# Fitting a nanobody to the RCK domain of a potassium channel

How can one binder suit a surface where hydrophobic side chains sit among charged ones? The former favor burial, while the latter give up water only at a cost. A nanobody faced this problem on the RCK N-terminal domain of human potassium channel subfamily T member 1. All structures and outcomes here were computed rather than measured, and real binding may differ.

Target sequence: EKHVVLCVSSLKIDLLMDFLNEFYAHPRLQDYYVVILCPTEMDVQVRRVLQIPLWSQRVIYLQGSALKDQDLMRAKMDNGEACFILSSRNEVDRTAADHQTILRAWAVKDFAPNCPLYVQILKPENKFHVKFADHVV

Starting nanobody: EVQLVESGGGLVQPGGSLTLSCAASGSGYTINYAAWYRQAPGKKRELVAGIGRRGGTYYMDSVKGRFTISRDNAKNSVYLQMNSLRAEDTAVYYCAAGLSGTTDDDPYWGQGTLVTVSS

In silico complex, binder last:
Amino acid sequence: EKHVVLCVSSLKIDLLMDFLNEFYAHPRLQDYYVVILCPTEMDVQVRRVLQIPLWSQRVIYLQGSALKDQDLMRAKMDNGEACFILSSRNEVDRTAADHQTILRAWAVKDFAPNCPLYVQILKPENKFHVKFADHVV
Amino acid sequence: EVQLVESGGGLVQPGGSLTLSCAASGSGYTINYAAWYRQAPGKKRELVAGIGRRGGTYYMDSVKGRFTISRDNAKNSVYLQMNSLRAEDTAVYYCAAGLSGTTDDDPYWGQGTLVTVSS
Repeated sequence: EKHVVLCVSSLKIDLLMDFLNEFYAHPRLQDYYVVILCPTEMDVQVRRVLQIPLWSQRVIYLQGSALKDQDLMRAKMDNGEACFILSSRNEVDRTAADHQTILRAWAVKDFAPNCPLYVQILKPENKFHVKFADHVV
Repeated sequence: EVQLVESGGGLVQPGGSLTLSCAASGSGYTINYAAWYRQAPGKKRELVAGIGRRGGTYYMDSVKGRFTISRDNAKNSVYLQMNSLRAEDTAVYYCAAGLSGTTDDDPYWGQGTLVTVSS
């Protein structure tokens, strides 16, 4: 089944809803699965949203880290159609967050060199799109 | 207890070479992905080079062709061979790595090793 992987360090409901609404707004992506790879447990708001049938049929939450090969294997990153590495809007040290994002990007690129990789760098004006990530990665 | 320990920094003349090393200590932890960063006085920390578990590499443009990142999985170590050094390479160099065997998502960082390129 076709899928994309969404890598985050923590998943807040605002980030989740922005991503899912933008991703599934495209008719060609309606049958895609979204695999969320996040090292922390789901918070209560995220859990409730992901149990709704609209999302529960397509969205899978995996607790794990993009810095660990076994977790990338669980997410089937090597067969993914794309990988998105997003950062929290609320990062206090934005430079440190970007360094962590770069390391995750390295890990994913080494594991799955043919998987298109989209990386969010804090500081630019942000619009969440499937095409958001570019050669800035 | 896991530690990243950098070594190999020092004073060198322009055109010279140095090899930095970064070793992960502690039982049961291995380096998955590693990178060298550097920070010059008054400058932001910048990514210099990176290496993945399977050996894929990346270099910033200004060091490409002069620096080589490598790893030795048996010694659980990462190296940065720096050739044709220039004054603008002067910085504290930091090793950063993702480690197997931990629950942390954050990379581990070393304390840094100083490289000075000066006549």

Numbering is sequential along each chain, with no antibody scheme applied.

## CDR2 and CDR1 along the target's helices

G50I, in the binder's CDR2, ranked slightly better than the start and was kept. Glycine had only grazed the target's Trp106, whereas isoleucine rested against it, plausibly burying more of the indole ring. The gain came although binder Arg54 and Gly56 lost backbone hydrogen bonds to target Asp110.

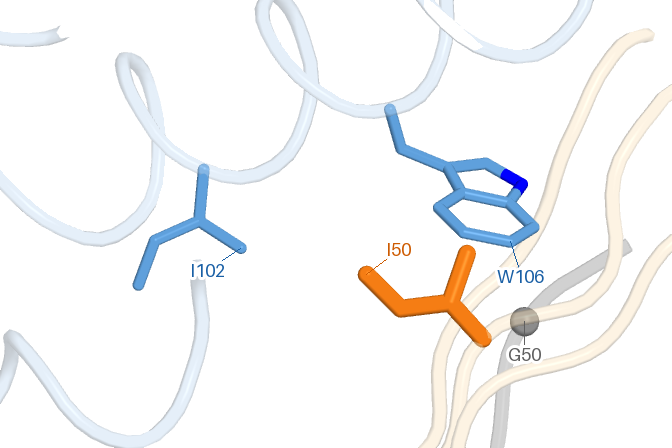
G50I near target Ile102 and Trp106, with the old side chain gray, the new one orange and target residues blue. Dashes in these pictures mark polar contacts in a single prediction; some don't hold up in repeat predictions, and the text doesn't count them.

T57A, also in CDR2, left predicted affinity about level and was not adopted. Both threonine and alanine made only marginal contact with target Trp106, suggesting that this side chain contributed little.

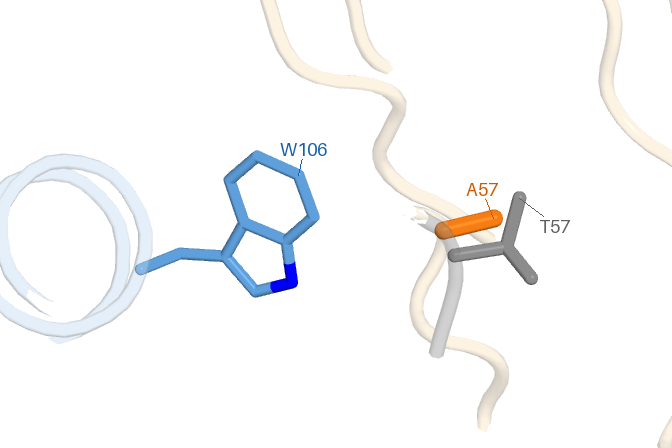
T57A beside target Trp106.

In CDR1, Y33F ranked about the same as the best design so far and was set aside. Phenylalanine kept tyrosine's contacts with target Leu67 and Leu103, though not Ala107. The hydroxyl therefore seemed dispensable.

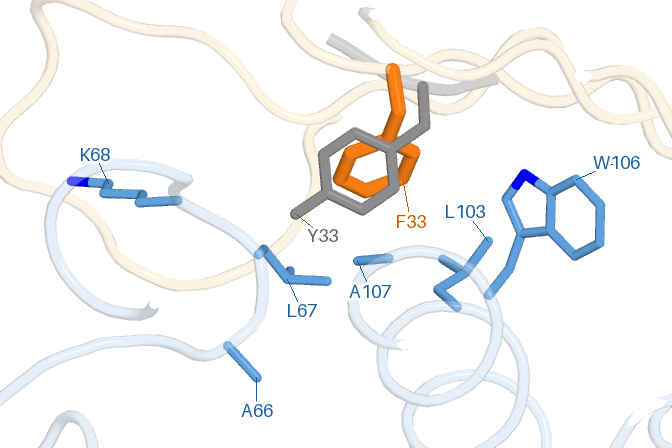
Y33F with target Leu67, Leu103, Trp106 and Ala107.

The same substitution in CDR2, Y58F, underperformed in silico and was dropped. Tyrosine had lain against target Trp106, but the mutant could not be placed reliably, so no contacts explained the decline.

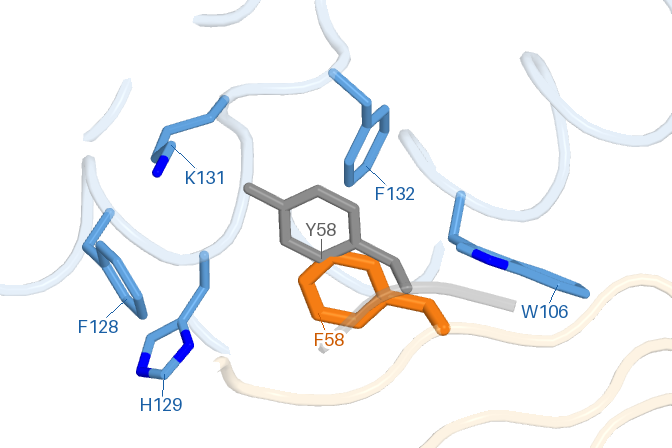
Y58F near target Trp106, His129 and Phe132.

With N32E in CDR1, predicted affinity was slightly higher, and the mutation joined G50I. Asparagine had hydrogen-bonded to the backbone of target Leu67, while glutamate only brushed Leu67 and Asp69. The benefit may have been indirect: binder Arg54 gained salt bridges to target Asp69 and Asp110 and contact with Phe111, as binder Arg53 lost its bridge to Asp69.

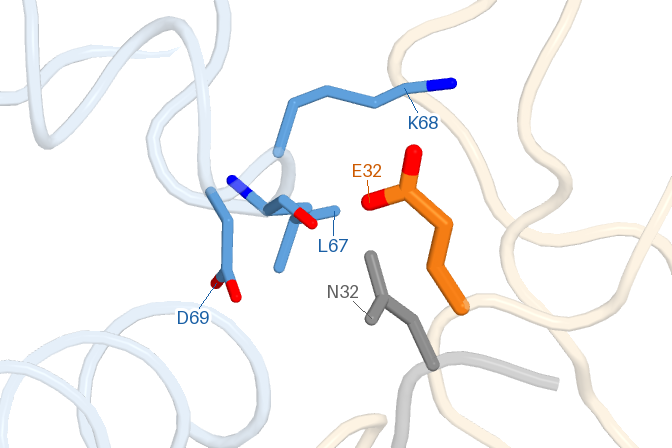
N32E beside target Leu67, Lys68 and Asp69.

## The Trp106 helix and the target loops facing CDR3

G52F+S100W+D105L ranked better and became the best design so far. In CDR2, Phe52 covered target Trp106, Ala107 and Asp110, where glycine had scarcely reached Trp106. In CDR3, Trp100 met target Asp69, Gln70 and Met73, where serine had lacked a steady partner. Binder Leu105 lay against target Pro39 and Gly64, giving up aspartate's hydrogen bond to Ser65 and salt bridge to Arg104. The pose also shifted, and this design alone could not apportion credit.

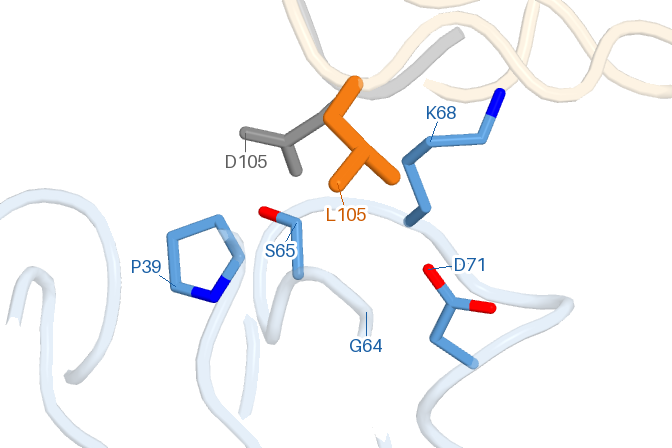
D105L near target Pro39, Gly64 and Ser65, with the old binder laid onto the new pose.

The modelled interface improved with W100S+L105D, and both reversions were carried forward. Binder Ser100 surrendered the tryptophan's contacts, while Asp105 recovered its bonds to target Ser65 and Arg104. Only G52F remained from the triple mutation, which isolated it as beneficial, probably because its ring filled space that glycine left empty. That ring now reached target Leu103 too.

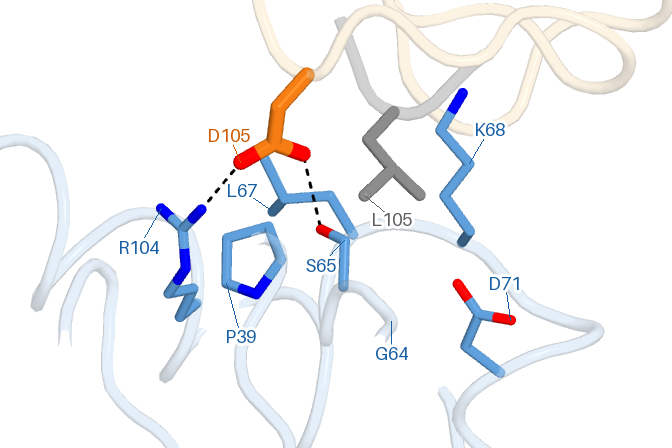
L105D with target Pro39, Ser65 and Arg104.

T102D in CDR3 made no appreciable difference to the ranking and was not kept. The backbone hydrogen bond to target Lys68 survived, but threonine's additional hydrogen bond disappeared. Despite its complementary charge, aspartate formed no salt bridge with the lysine.

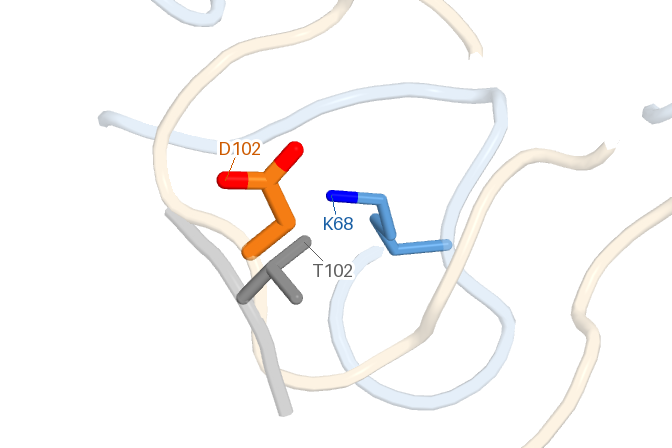
T102D beside target Lys68.

## Around target Leu67, Lys68 and Leu103

Y33V+Y58F+T102D ranked far worse and was discarded. Previously, binder Tyr33 had contacted target Leu67 and Leu103, Tyr58 had spanned target Trp106 and Phe132, and Thr102 had bonded to target Lys68. No dependable pose emerged to show what became of these contacts.

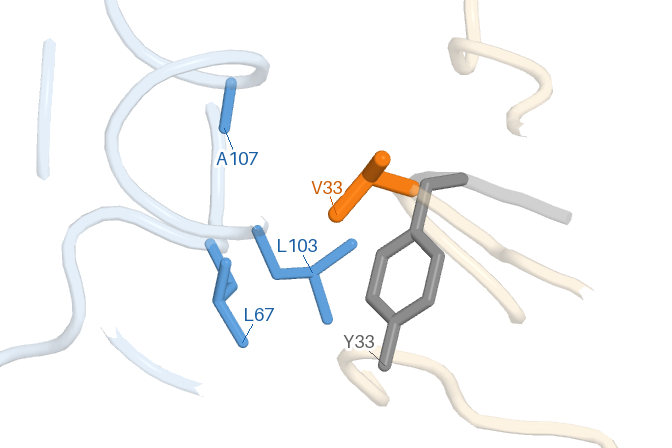
Y33V, from the triple mutant, with target Leu67, Leu103 and Ala107.

For Y33V+Y58F, predicted affinity was also far lower than for the best design so far, again with an uncertain pose. The decline thus did not require T102D. Valine may have been too short to replace a ring against the target's leucines, but the two mutations were not separated here, and neither was kept.

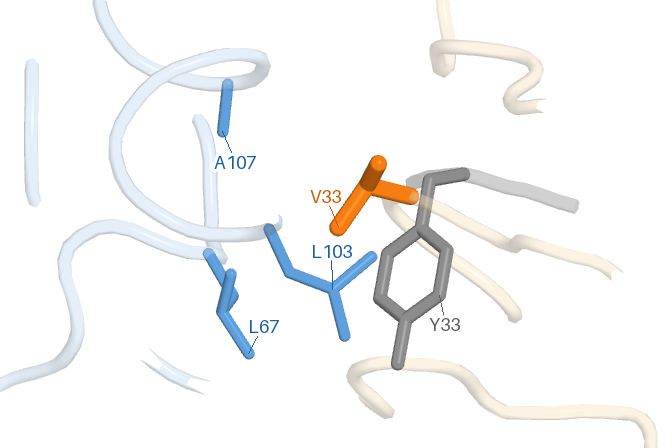
Y33V, from the double mutant, with target Leu67, Leu103 and Ala107.

L99H in CDR3 underperformed in silico and was rejected. Leucine's backbone had hydrogen-bonded to target Lys68, which histidine only skimmed. Binder Ser100 picked up such a bond, but Tyr33 lost both target leucines, suggesting a disturbance that spread to CDR1.

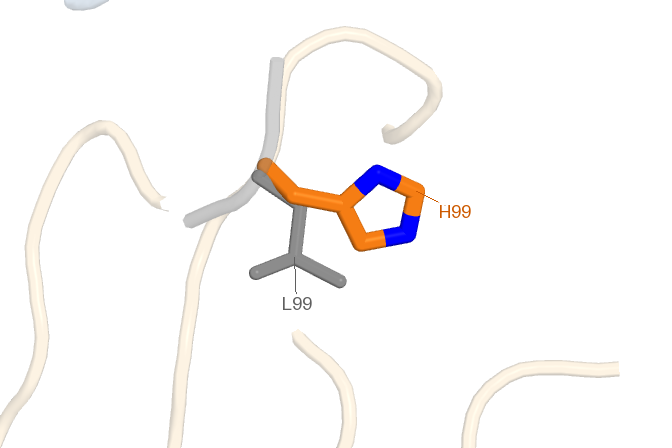
L99H, with no target residue close enough to be drawn.

With E32Y+Y33I+F52G, the modelled interface deteriorated sharply, and the design was abandoned. In a shifted pose, binder Tyr32 touched target Leu67, Lys68, Asp69, Leu72 and Ala107, hydrogen-bonding to the backbone of Ala107 where glutamate had bonded to that of Asp69. Binder Ile33 met target Trp106 and Ala107 instead of the leucines, and Gly52 kept just a glancing contact with target Asp110. Removing the rings at 33 and 52 plausibly outweighed the new contacts, although no mutation could be blamed individually.

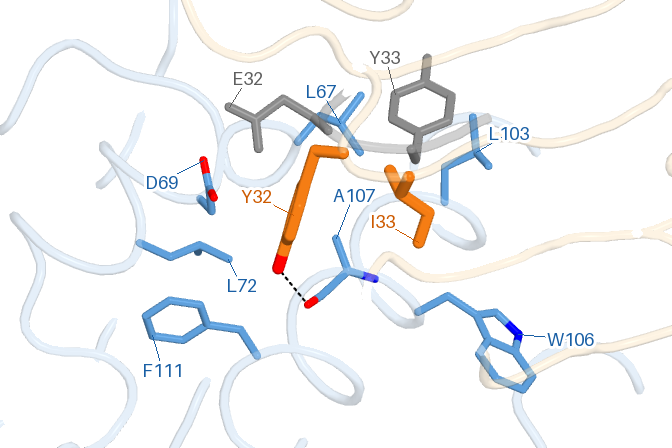
E32Y+Y33I among target Leu67, Asp69, Leu72, Trp106 and Ala107.

L99W ranked worse, so leucine stayed. The backbone bond to target Lys68 persisted, yet binder Tyr33 and Phe52 both lost target Leu103. Since histidine had also disturbed Tyr33, Leu99 may have helped position the binder's rings in a way that neither aromatic replacement could.

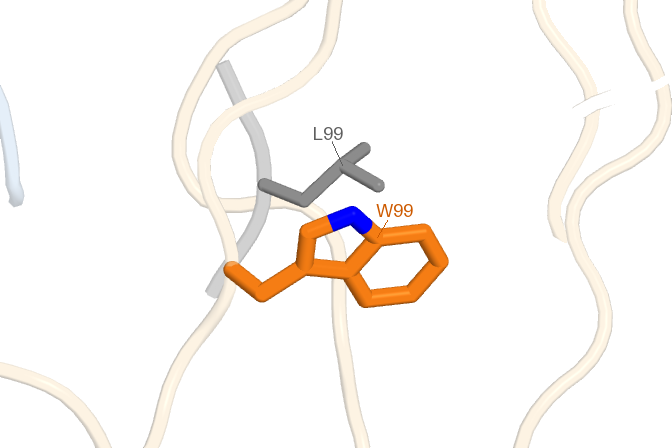
L99W, with no target residue within drawing distance.

## The flanks at target Phe132 and Arg104

Predicted affinity was lower for Y58F+D104S, which was not retained. Binder Phe58 preserved tyrosine's contacts with target Trp106 and Phe132. In CDR3, Ser104 lacked aspartate's backbone hydrogen bond to target Lys68, and Thr102 also lost a bond to that lysine. A looser hold on Lys68 was a possible cause.

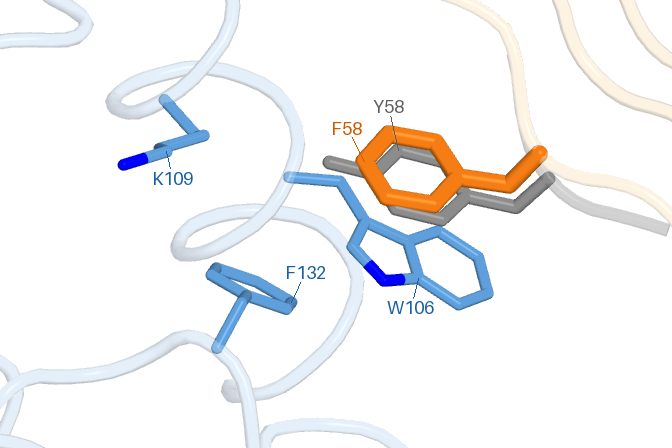
Y58F, from Y58F+D104S, with target Trp106, Lys109 and Phe132.

D105Y underperformed the best design so far in silico and was dropped. Tyrosine spread over target Pro39, Gly64, Ser65 and Lys68 but forfeited the hydrogen bond to Ser65 and salt bridge to Arg104, as leucine had. Added surface apparently could not replace a well-paired carboxylate.

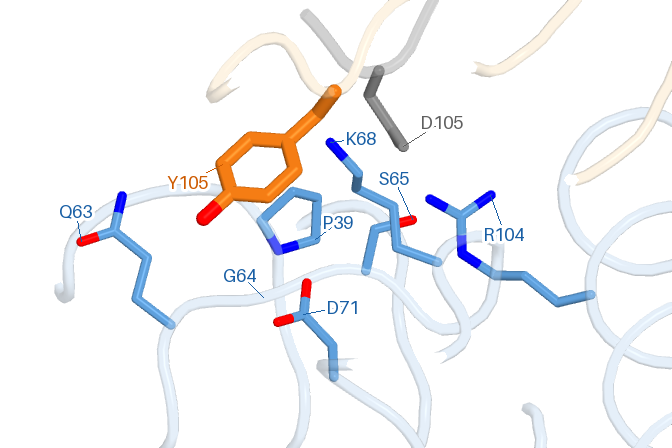
D105Y with target Pro39, Ser65, Lys68 and Arg104.

The modelled interface deteriorated with Y58M, which was also left behind. Methionine held on to target Trp106 but not Phe132, and binder Tyr33 and Phe52 lost target Leu103. A flexible chain probably bridged the target's aromatic residues less well than a flat ring.

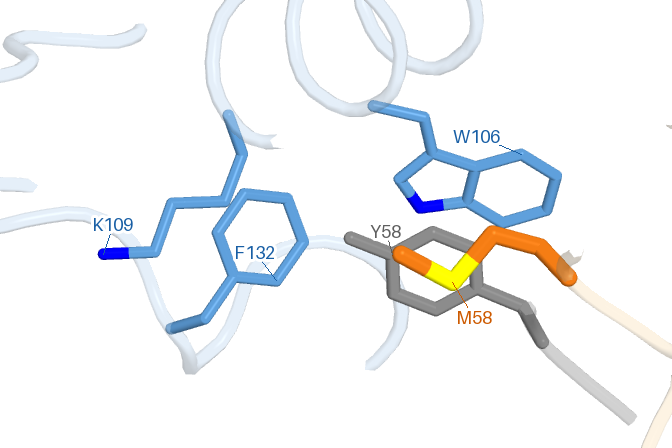
Y58M with target Trp106, Lys109 and Phe132.

Y58F alone, now made on the best design so far, ranked about the same, and tyrosine stayed. Either ring reached target Trp106 and Phe132, so the hydroxyl seemed unnecessary here, although the same mutation had ranked worse before N32E and G52F were present. This pointed to Y33V and D104S, alone or in concert with Y58F, as the liabilities in the earlier pairs.

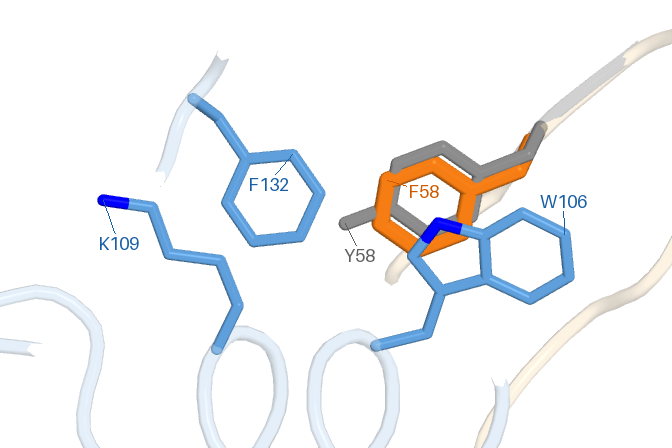
Y58F with target Trp106, Lys109 and Phe132.

## The whole interface

The best design overall carried N32E+G50I+G52F. It ranked far better than the start, and its interface was predicted with confidence.

Final nanobody: EVQLVESGGGLVQPGGSLTLSCAASGSGYTIEYAAWYRQAPGKKRELVAIIFRRGGTYYMDSVKGRFTISRDNAKNSVYLQMNSLRAEDTAVYYCAAGLSGTTDDDPYWGQGTLVTVSS

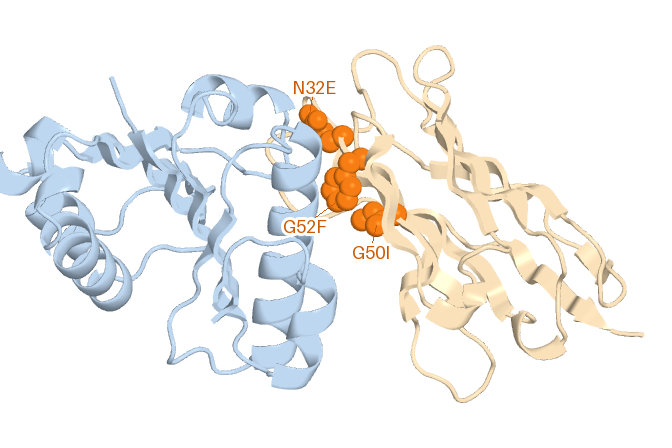
The final complex, with the target pale blue, the binder pale orange and side chains that differ from the start as orange spheres.

The predictions favor hydrophobic cover for target Leu67, Leu103, Trp106 and Phe132, supplied by isoleucine at binder position 50, phenylalanine at 52 and aromatic rings at 33 and 58. Tyrosine is the safer ring at 58, since tolerance of phenylalanine depended on the background.

Around that core, they favor matched polar partners: binder Asp105 for target Ser65 and Arg104, Arg54 for target Asp69, the CDR2 backbone for target Asp110 and the CDR3 backbone for target Lys68. Glutamate at binder position 32 offered a slight predicted advantage, despite ending up near the like charge of target Asp69. The predictions argue against trading the binder's rings for aliphatic side chains or glycine, replacing Leu99 with an aromatic residue, or exchanging CDR3's polar contacts for bulk.